# Tuning an antibody against the glycine cleavage system H protein

The target was a bacterial glycine cleavage system H protein: MDPAQLKYSASHEWVAVEGETATLGISAFAVKQLTDLVYIELPAVGTQIKTGEPFGEVESVKAVSDLYAPVDGEVLEVNESLQDNLGVLSDDSFGEGWMLKIKLQDPSQVDSLMGQEAYKQHCATG

The starting binder was an antibody Fv: VH: QVQLVQSGAEVKKPGASVKVSCKASGYSITDVRMNWMRQAPGQGLEWMGWIKAQYGPQTYADKFQGRVTFTLDTSISTAYMELSRLRSDDTAVYYCARGEEETGARALVYWGQGTLVTVSS VL: DVVMTQSPLSLPVTLGQPASISCRSSQSLLRRGLPSLLHWYLQKPGQSPQLLIYLVSNRFSGVPDRFSGSGSGTDFTLKISRVEAEDVGVYYCMQVHIGRYTFGQGTKLEIK

Predicted structure:
């Protein structure tokens, strides 16, 4: 995935849109804040995710972080390999570190998310 | 030490709304989920949802979706739960509660004293 | 959502005797390499609930060592080795899954 073509939420989830579907993950910036990941939980295929609600969680030795849905949709595919190799979240955050593929309920929701430049400013301020 | 102090008991008519406050002291309310539960007379605990200040996330139990709203006023360390279109079966004690990092953040360590809301015609 | 089922719902116990409360989840609560997000609370008469056991088996600060928790997967147990009068109340298990919390129905412990 090209980070310059992605959309981003304030909570650091990225969205790659392909027609009526999208791929979701968390940015390299978010993964850098999470040291020594030990656990990830993702929803089952068929789950409806809703903007601003948790869709999953990641856990490090120090903390638990929720994964928030950036848009509404139905889970089509889950990256099952992440539980066996959490390192790809840091090594390839925008590629093999993908988490969900979803069917978008309303593709126009993506328009309210940040582009890469706005997201870089968001990360720089805080 | 953390304390959660809730607003006093309320009596409401069906169709009205109620807003219960939960004031936190000893910690900031911005860094953890503030949960809301209720307990009808003689019944068990029922989770209603939570709100967190960071990034503005909130989750409502399906049963309350569309009738309940959680808000925070971080300037006075106070969380609010507003339940609308009240029915007689909304009569309950309402609790706020939160966790702490030492117990994994999701065990509910600190509880408010409860607020009785009575809905009667 | 995950459903939590407690048994028994009513538990009369003679003072000084052991008590055991079961909690079963509708789906596995296993977390690879981590304890399940399964907690126990006591609500004494007229009081707010209080945390007893967190993450399956850890006693919260100030909880007497006669309380112990155990279990894995879908089956969890709270044990009281010797029931005292102050243990009277309603016991709840609770789980958390992807930001959603579910309580069991409660077990009312009474001295007979």

Binder residues are labelled HC (heavy chain) or LC (light chain) and numbered sequentially along each chain, while target residues have no label. All structures and outcomes here were computed, not measured.

The site was largely a set of acidic strands. HC R33 formed a salt bridge with D66, HC R106 with E57 and E59, LC R31 with E59, and LC R32 with D84 on a helix. Around these charges, binder side chains rested against Y39, P54, V64 and Y68.

Each candidate was compared with the baseline, the best design up to that point. Its swaps were carried forward only if it became the new baseline.

## The E59 strand and its flanks

The first candidate combined HC R106->L with LC L34->W. The arginine had bridged E57 and E59 and touched V64, while the leucine lay against V38 and Y39. The calculation strongly disfavored the pair and found no reliable binding pose. Lost charge pairing or crowding by the tryptophan could each have been responsible.

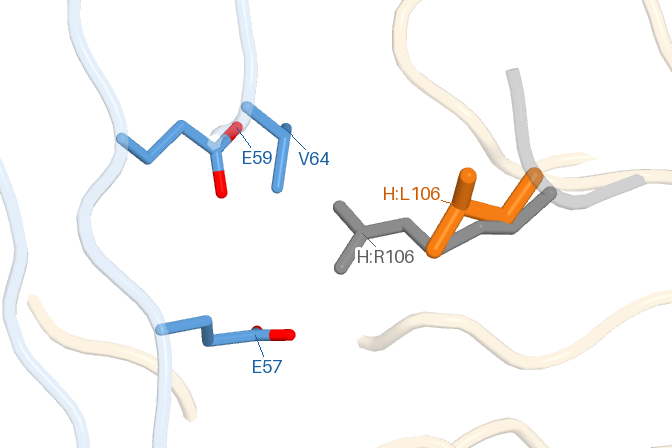
HC R106->L on the baseline's pose, with the old side chain gray, the new one orange, and target residues E57, E59 and V64 blue. Here and below, any dashes link polar atoms that lie close in one sampled model; a bond that most other predictions lack is treated as absent in the text.

Next came LC L30->F, LC R31->L and LC R32->K in CDR-L1. LC L30 had grazed Y39, LC R31 had engaged Y39 and E59, and LC R32 had paired with D84. The modelled interaction got much weaker, and the antibody's placement became uncertain. Leucine cannot form a salt bridge, which made LC position 31 a plausible cause.

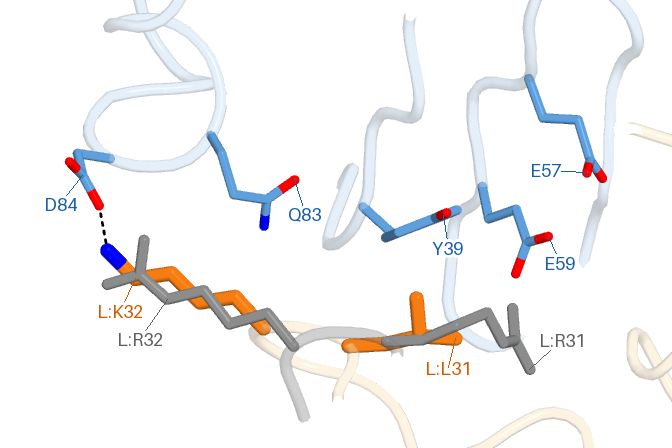
LC R31->L and LC R32->K near Y39, E59 and D84.

HC Y55->T replaced a ring resting on A10, S11 and H12, and LC L37->G removed a side chain that brushed E57. Together they were predicted to impair binding severely, leaving no dependable pose. Threonine may have been too short to cover that patch, and glycine may have loosened CDR-L1.

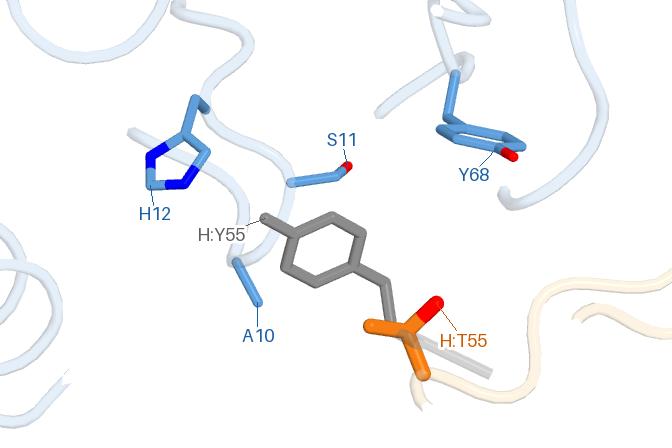
HC Y55->T beside A10, S11 and H12.

## CDR-H3 and the V64 strand

HC G104->L arrived with HC R106->W. The glycine had made no lasting contact, whereas the arginine held E57, E59 and V64. This candidate was predicted to improve binding and became the baseline. The tryptophan gave up the salt bridges but spread across E57, V64, S65 and D66, so broad packing may have compensated for the charge. HC L104 made no lasting contact either, though it could have helped by stiffening the loop.

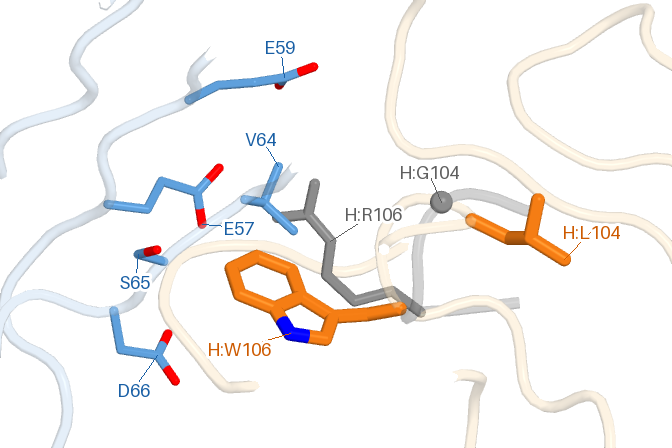
HC R106->W and HC G104->L near E57, E59, V64 and D66.

HC W106->A then removed that broad ring, while LC G99->I enlarged a residue that skimmed P54. The modelled interaction became far weaker, with no trustworthy pose. Alanine probably left the strand uncovered, and isoleucine may not have fitted beside P54.

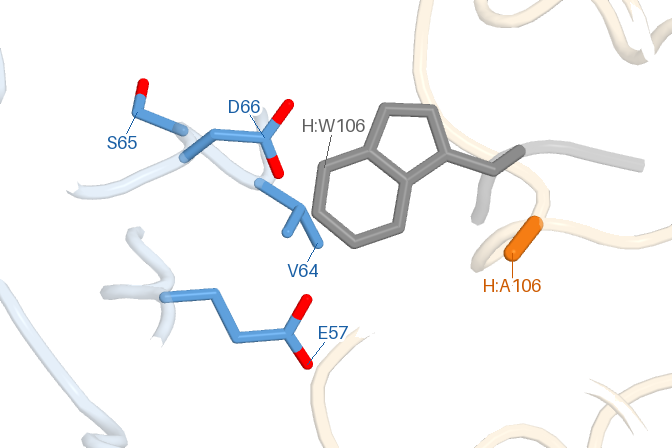
HC W106->A over E57, V64, S65 and D66.

Another candidate exchanged the same ring through HC W106->K and added HC T103->S, where threonine had lightly touched K62 and A63. It was disfavored by the calculation. The lysine met V64 and paired with D66, and LC R31 gained a bridge to E57. However, the serine found no stable partner and HC Y55 lost A10 and S11. The new salt bridges apparently did not repay the lost packing.

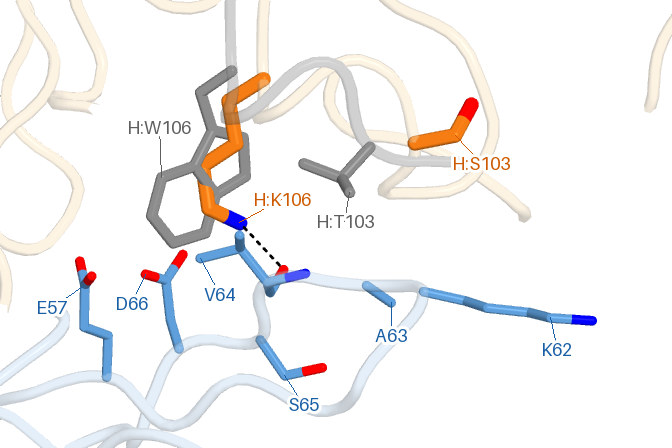
HC W106->K and HC T103->S near A63, V64 and D66.

HC T103->S, beside K62 and A63, was then paired with LC L30->V, at the fringe of Y39. The modelled interaction got stronger, and both swaps entered the baseline. The serine now settled against A63, while the valine still only grazed Y39. The smaller serine may have let CDR-H3 sit closer, and the result suggested that lysine had been the previous candidate's problem.

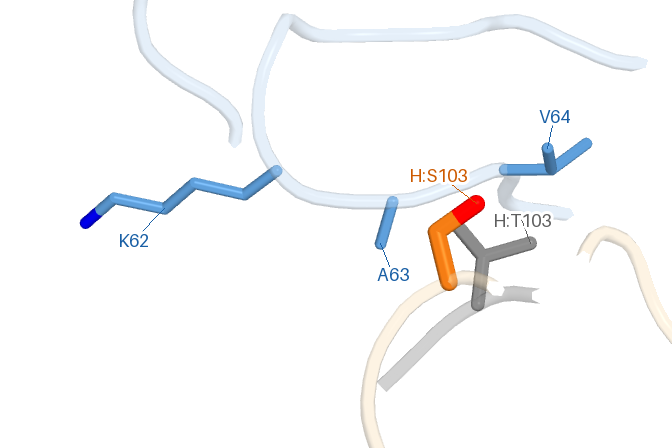
HC T103->S beside K62, A63 and V64.

## CDR-H2 and the light-chain arginines

HC W50->N, HC Q58->V and LC R32->N were tried together. The tryptophan had lain on P54, the glutamine had brushed G52 and E53, and the arginine had bridged to D84. Predicted binding fell sharply, and no clear pose emerged. Asparagine is small and neutral, so it probably replaced neither the ring against proline nor the charge against aspartate.

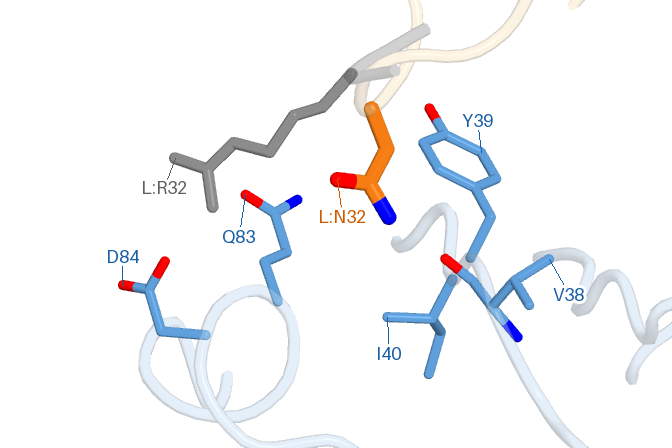
LC R32->N on the baseline's pose, near Y39, Q83 and D84.

HC P57->Y changed the residue resting on Y68, and LC R31->L changed the partner of Y39 and E59. The calculation heavily disfavored this candidate and could not place it reliably. Besides the missing charge, trading a compact, rigid proline for tyrosine may have distorted CDR-H2.

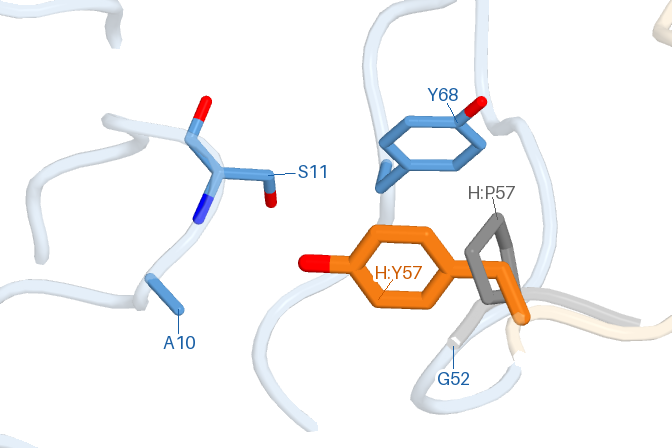
HC P57->Y on the baseline's pose, near A10, S11, G52 and Y68.

LC R31->L also appeared with HC Q58->P and LC R100->P, at two positions that had only just reached E53. The modelled interaction was again much weaker, without a settled pose. The prolines could have bent their loops, although losing the arginine's hold on Y39 and E59 was a recurring suspect.

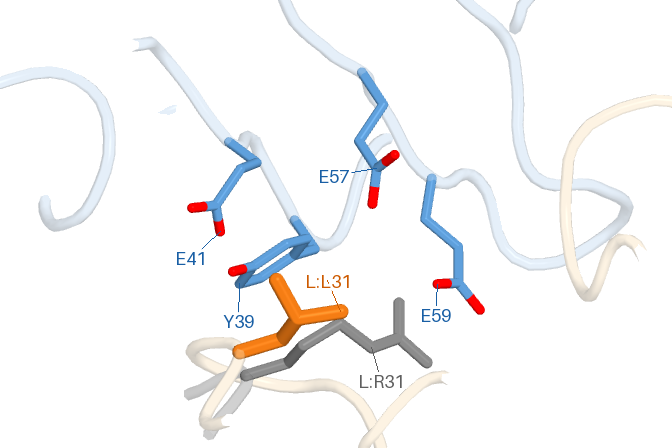
LC R31->L on the baseline's pose, beside Y39, E57 and E59.

LC R31->I altered the same contact with Y39 and E59, alongside LC H97->R, where histidine made marginal contact with E41 in this baseline. The pair was predicted to impair binding greatly, and its pose was unresolved. An arginine added near E41 seemingly could not substitute for the one at E59, or was itself too large.

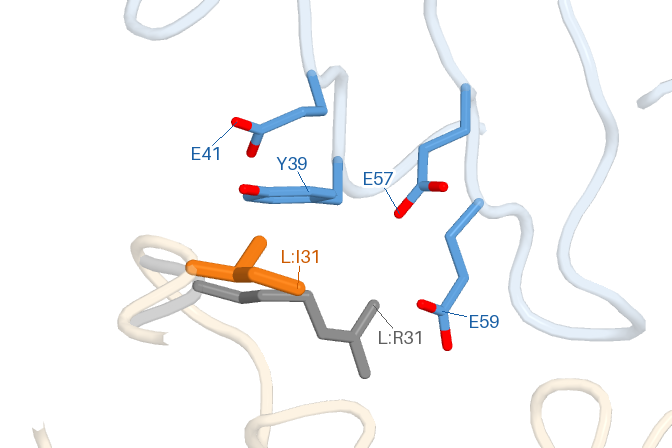
LC R31->I on the baseline's pose, beside Y39, E41 and E59.

LC R31->N and LC R32->W replaced the neighboring partners of E59 and D84. This candidate was strongly disfavored and yielded no credible pose. Leucine, isoleucine and asparagine at LC position 31 had now all accompanied large losses. That pointed to a need for arginine's reach and charge, though none was tested alone.

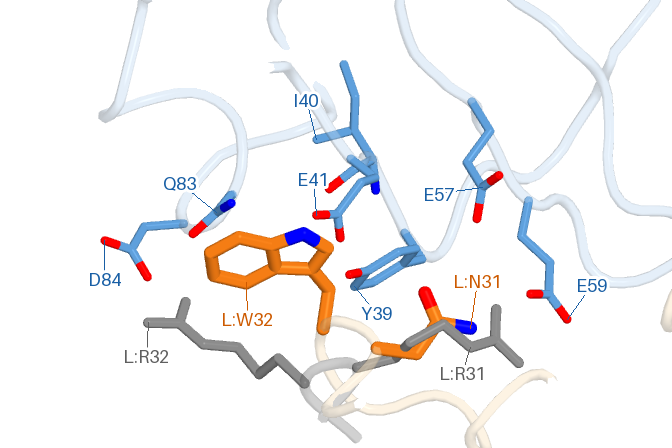
LC R31->N and LC R32->W near Y39, E59 and D84.

## Around D66

HC R33->L changed the partner of D66, and HC K52->Q changed a lysine at the edge of Y68. The modelled interaction weakened drastically, with no reliable arrangement of the complex. Removing two positive charges probably suited this acidic surface poorly.

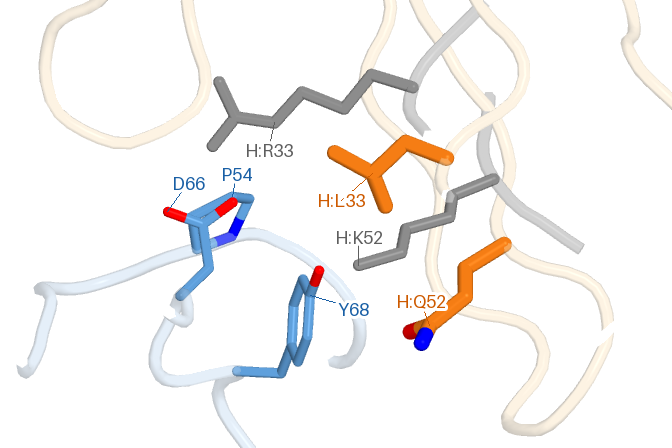
HC R33->L and HC K52->Q near P54, D66 and Y68.

HC R33->S came with HC Q58->K and HC W106->R. The old residues had, respectively, paired with D66, skimmed G52 and E53, and covered E57 and V64 through D66. The calculation disfavored the trio by a wide margin and left its pose uncertain. Since arginine had fitted HC position 106 at the start, the lost D66 bridge or the new lysine seemed likelier causes.

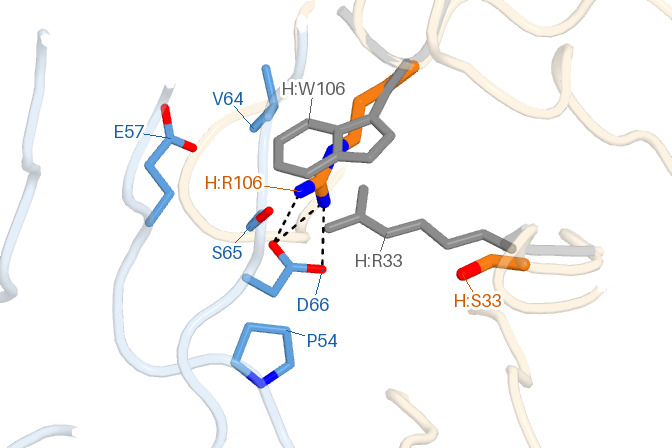
HC W106->R and HC R33->S near E57, V64 and D66.

## Between Y39 and V64

HC Q58->K, HC A105->D and LC L34->Q formed another candidate. The glutamine had brushed G52 and E53, the alanine had grazed V64, and the leucine had lain against Y39 and E59. Predicted binding dropped steeply, and no convincing pose remained. The acidic target may have repelled the aspartate, while glutamine may have packed less well than leucine.

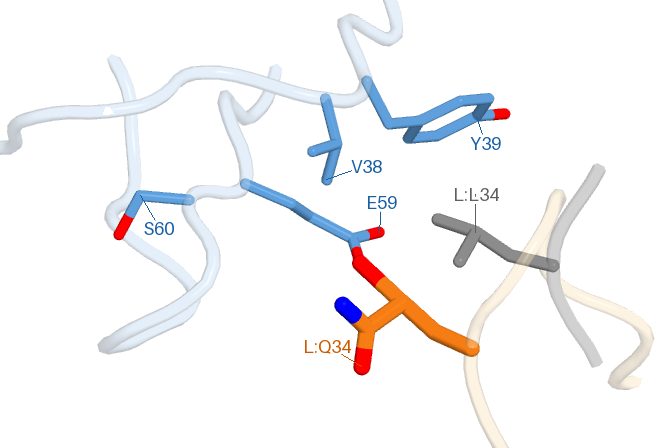
LC L34->Q beside V38, Y39 and E59.

HC W106->R was also combined with LC V30->L and LC L34->R. The tryptophan had covered E57 and V64 through D66, the valine had skimmed Y39, and the leucine had contacted Y39 and E59. The calculation favored this candidate, making it the baseline. HC R106 regained its bridges to E57 and E59 and touched V64. LC R34 lay along V38 and Y39 and added a bridge to E59, while LC L30 made no lasting contact. HC L104 now also reached A63 and V64. Arginine at LC position 34 plausibly supplied leucine-like packing plus a matching charge, although its contribution was not isolated.

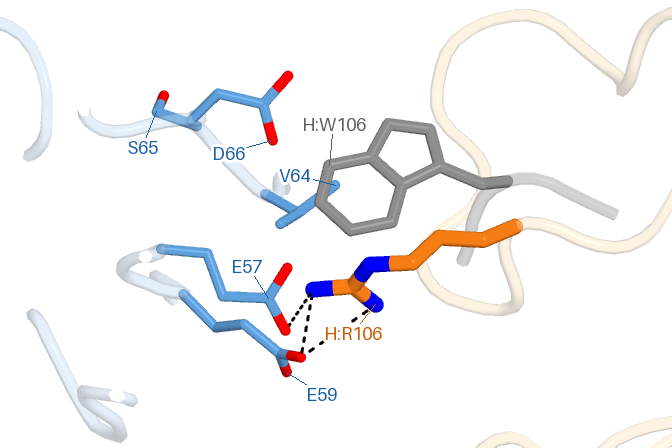
HC W106->R near E57, E59, V64 and D66.

## The whole interface

That candidate was the best overall: VH: QVQLVQSGAEVKKPGASVKVSCKASGYSITDVRMNWMRQAPGQGLEWMGWIKAQYGPQTYADKFQGRVTFTLDTSISTAYMELSRLRSDDTAVYYCARGEEESLARALVYWGQGTLVTVSS VL: DVVMTQSPLSLPVTLGQPASISCRSSQSLLRRGRPSLLHWYLQKPGQSPQLLIYLVSNRFSGVPDRFSGSGSGTDFTLKISRVEAEDVGVYYCMQVHIGRYTFGQGTKLEIK

It differed from the start by HC T103->S, HC G104->L and LC L34->R, and its predicted binding was far better.

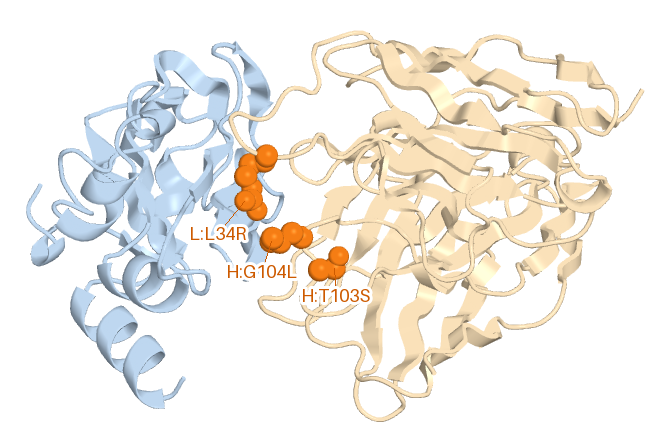
The final complex, with the target pale blue, the binder pale orange, and side chains that differ from the start as orange spheres.

The predictions favored arginines facing the target's acids: HC R33 at D66, HC R106 at E57 and E59, LC R31 and LC R34 at E59, and LC R32 at D84. HC position 106 also accommodated tryptophan, suggesting that it needed a large side chain with a flat end. Packing came from HC W50 and LC I98 on P54, HC Y55 on A10 through H12, HC P57 on Y68, LC H97 on E41, and HC L104 on K62 through V64.

The calculation disfavored candidates that removed the arginine at HC position 33 or LC positions 31 or 32, shrank the CDR-H2 aromatics, or put leucine, alanine or lysine at HC position 106. It also disfavored those with new loop prolines or an added aspartate near V64. Because the swaps came in groups, these preferences remained inferences, but the best predicted binder matched the acids with arginines while keeping the nearby hydrophobic surface covered.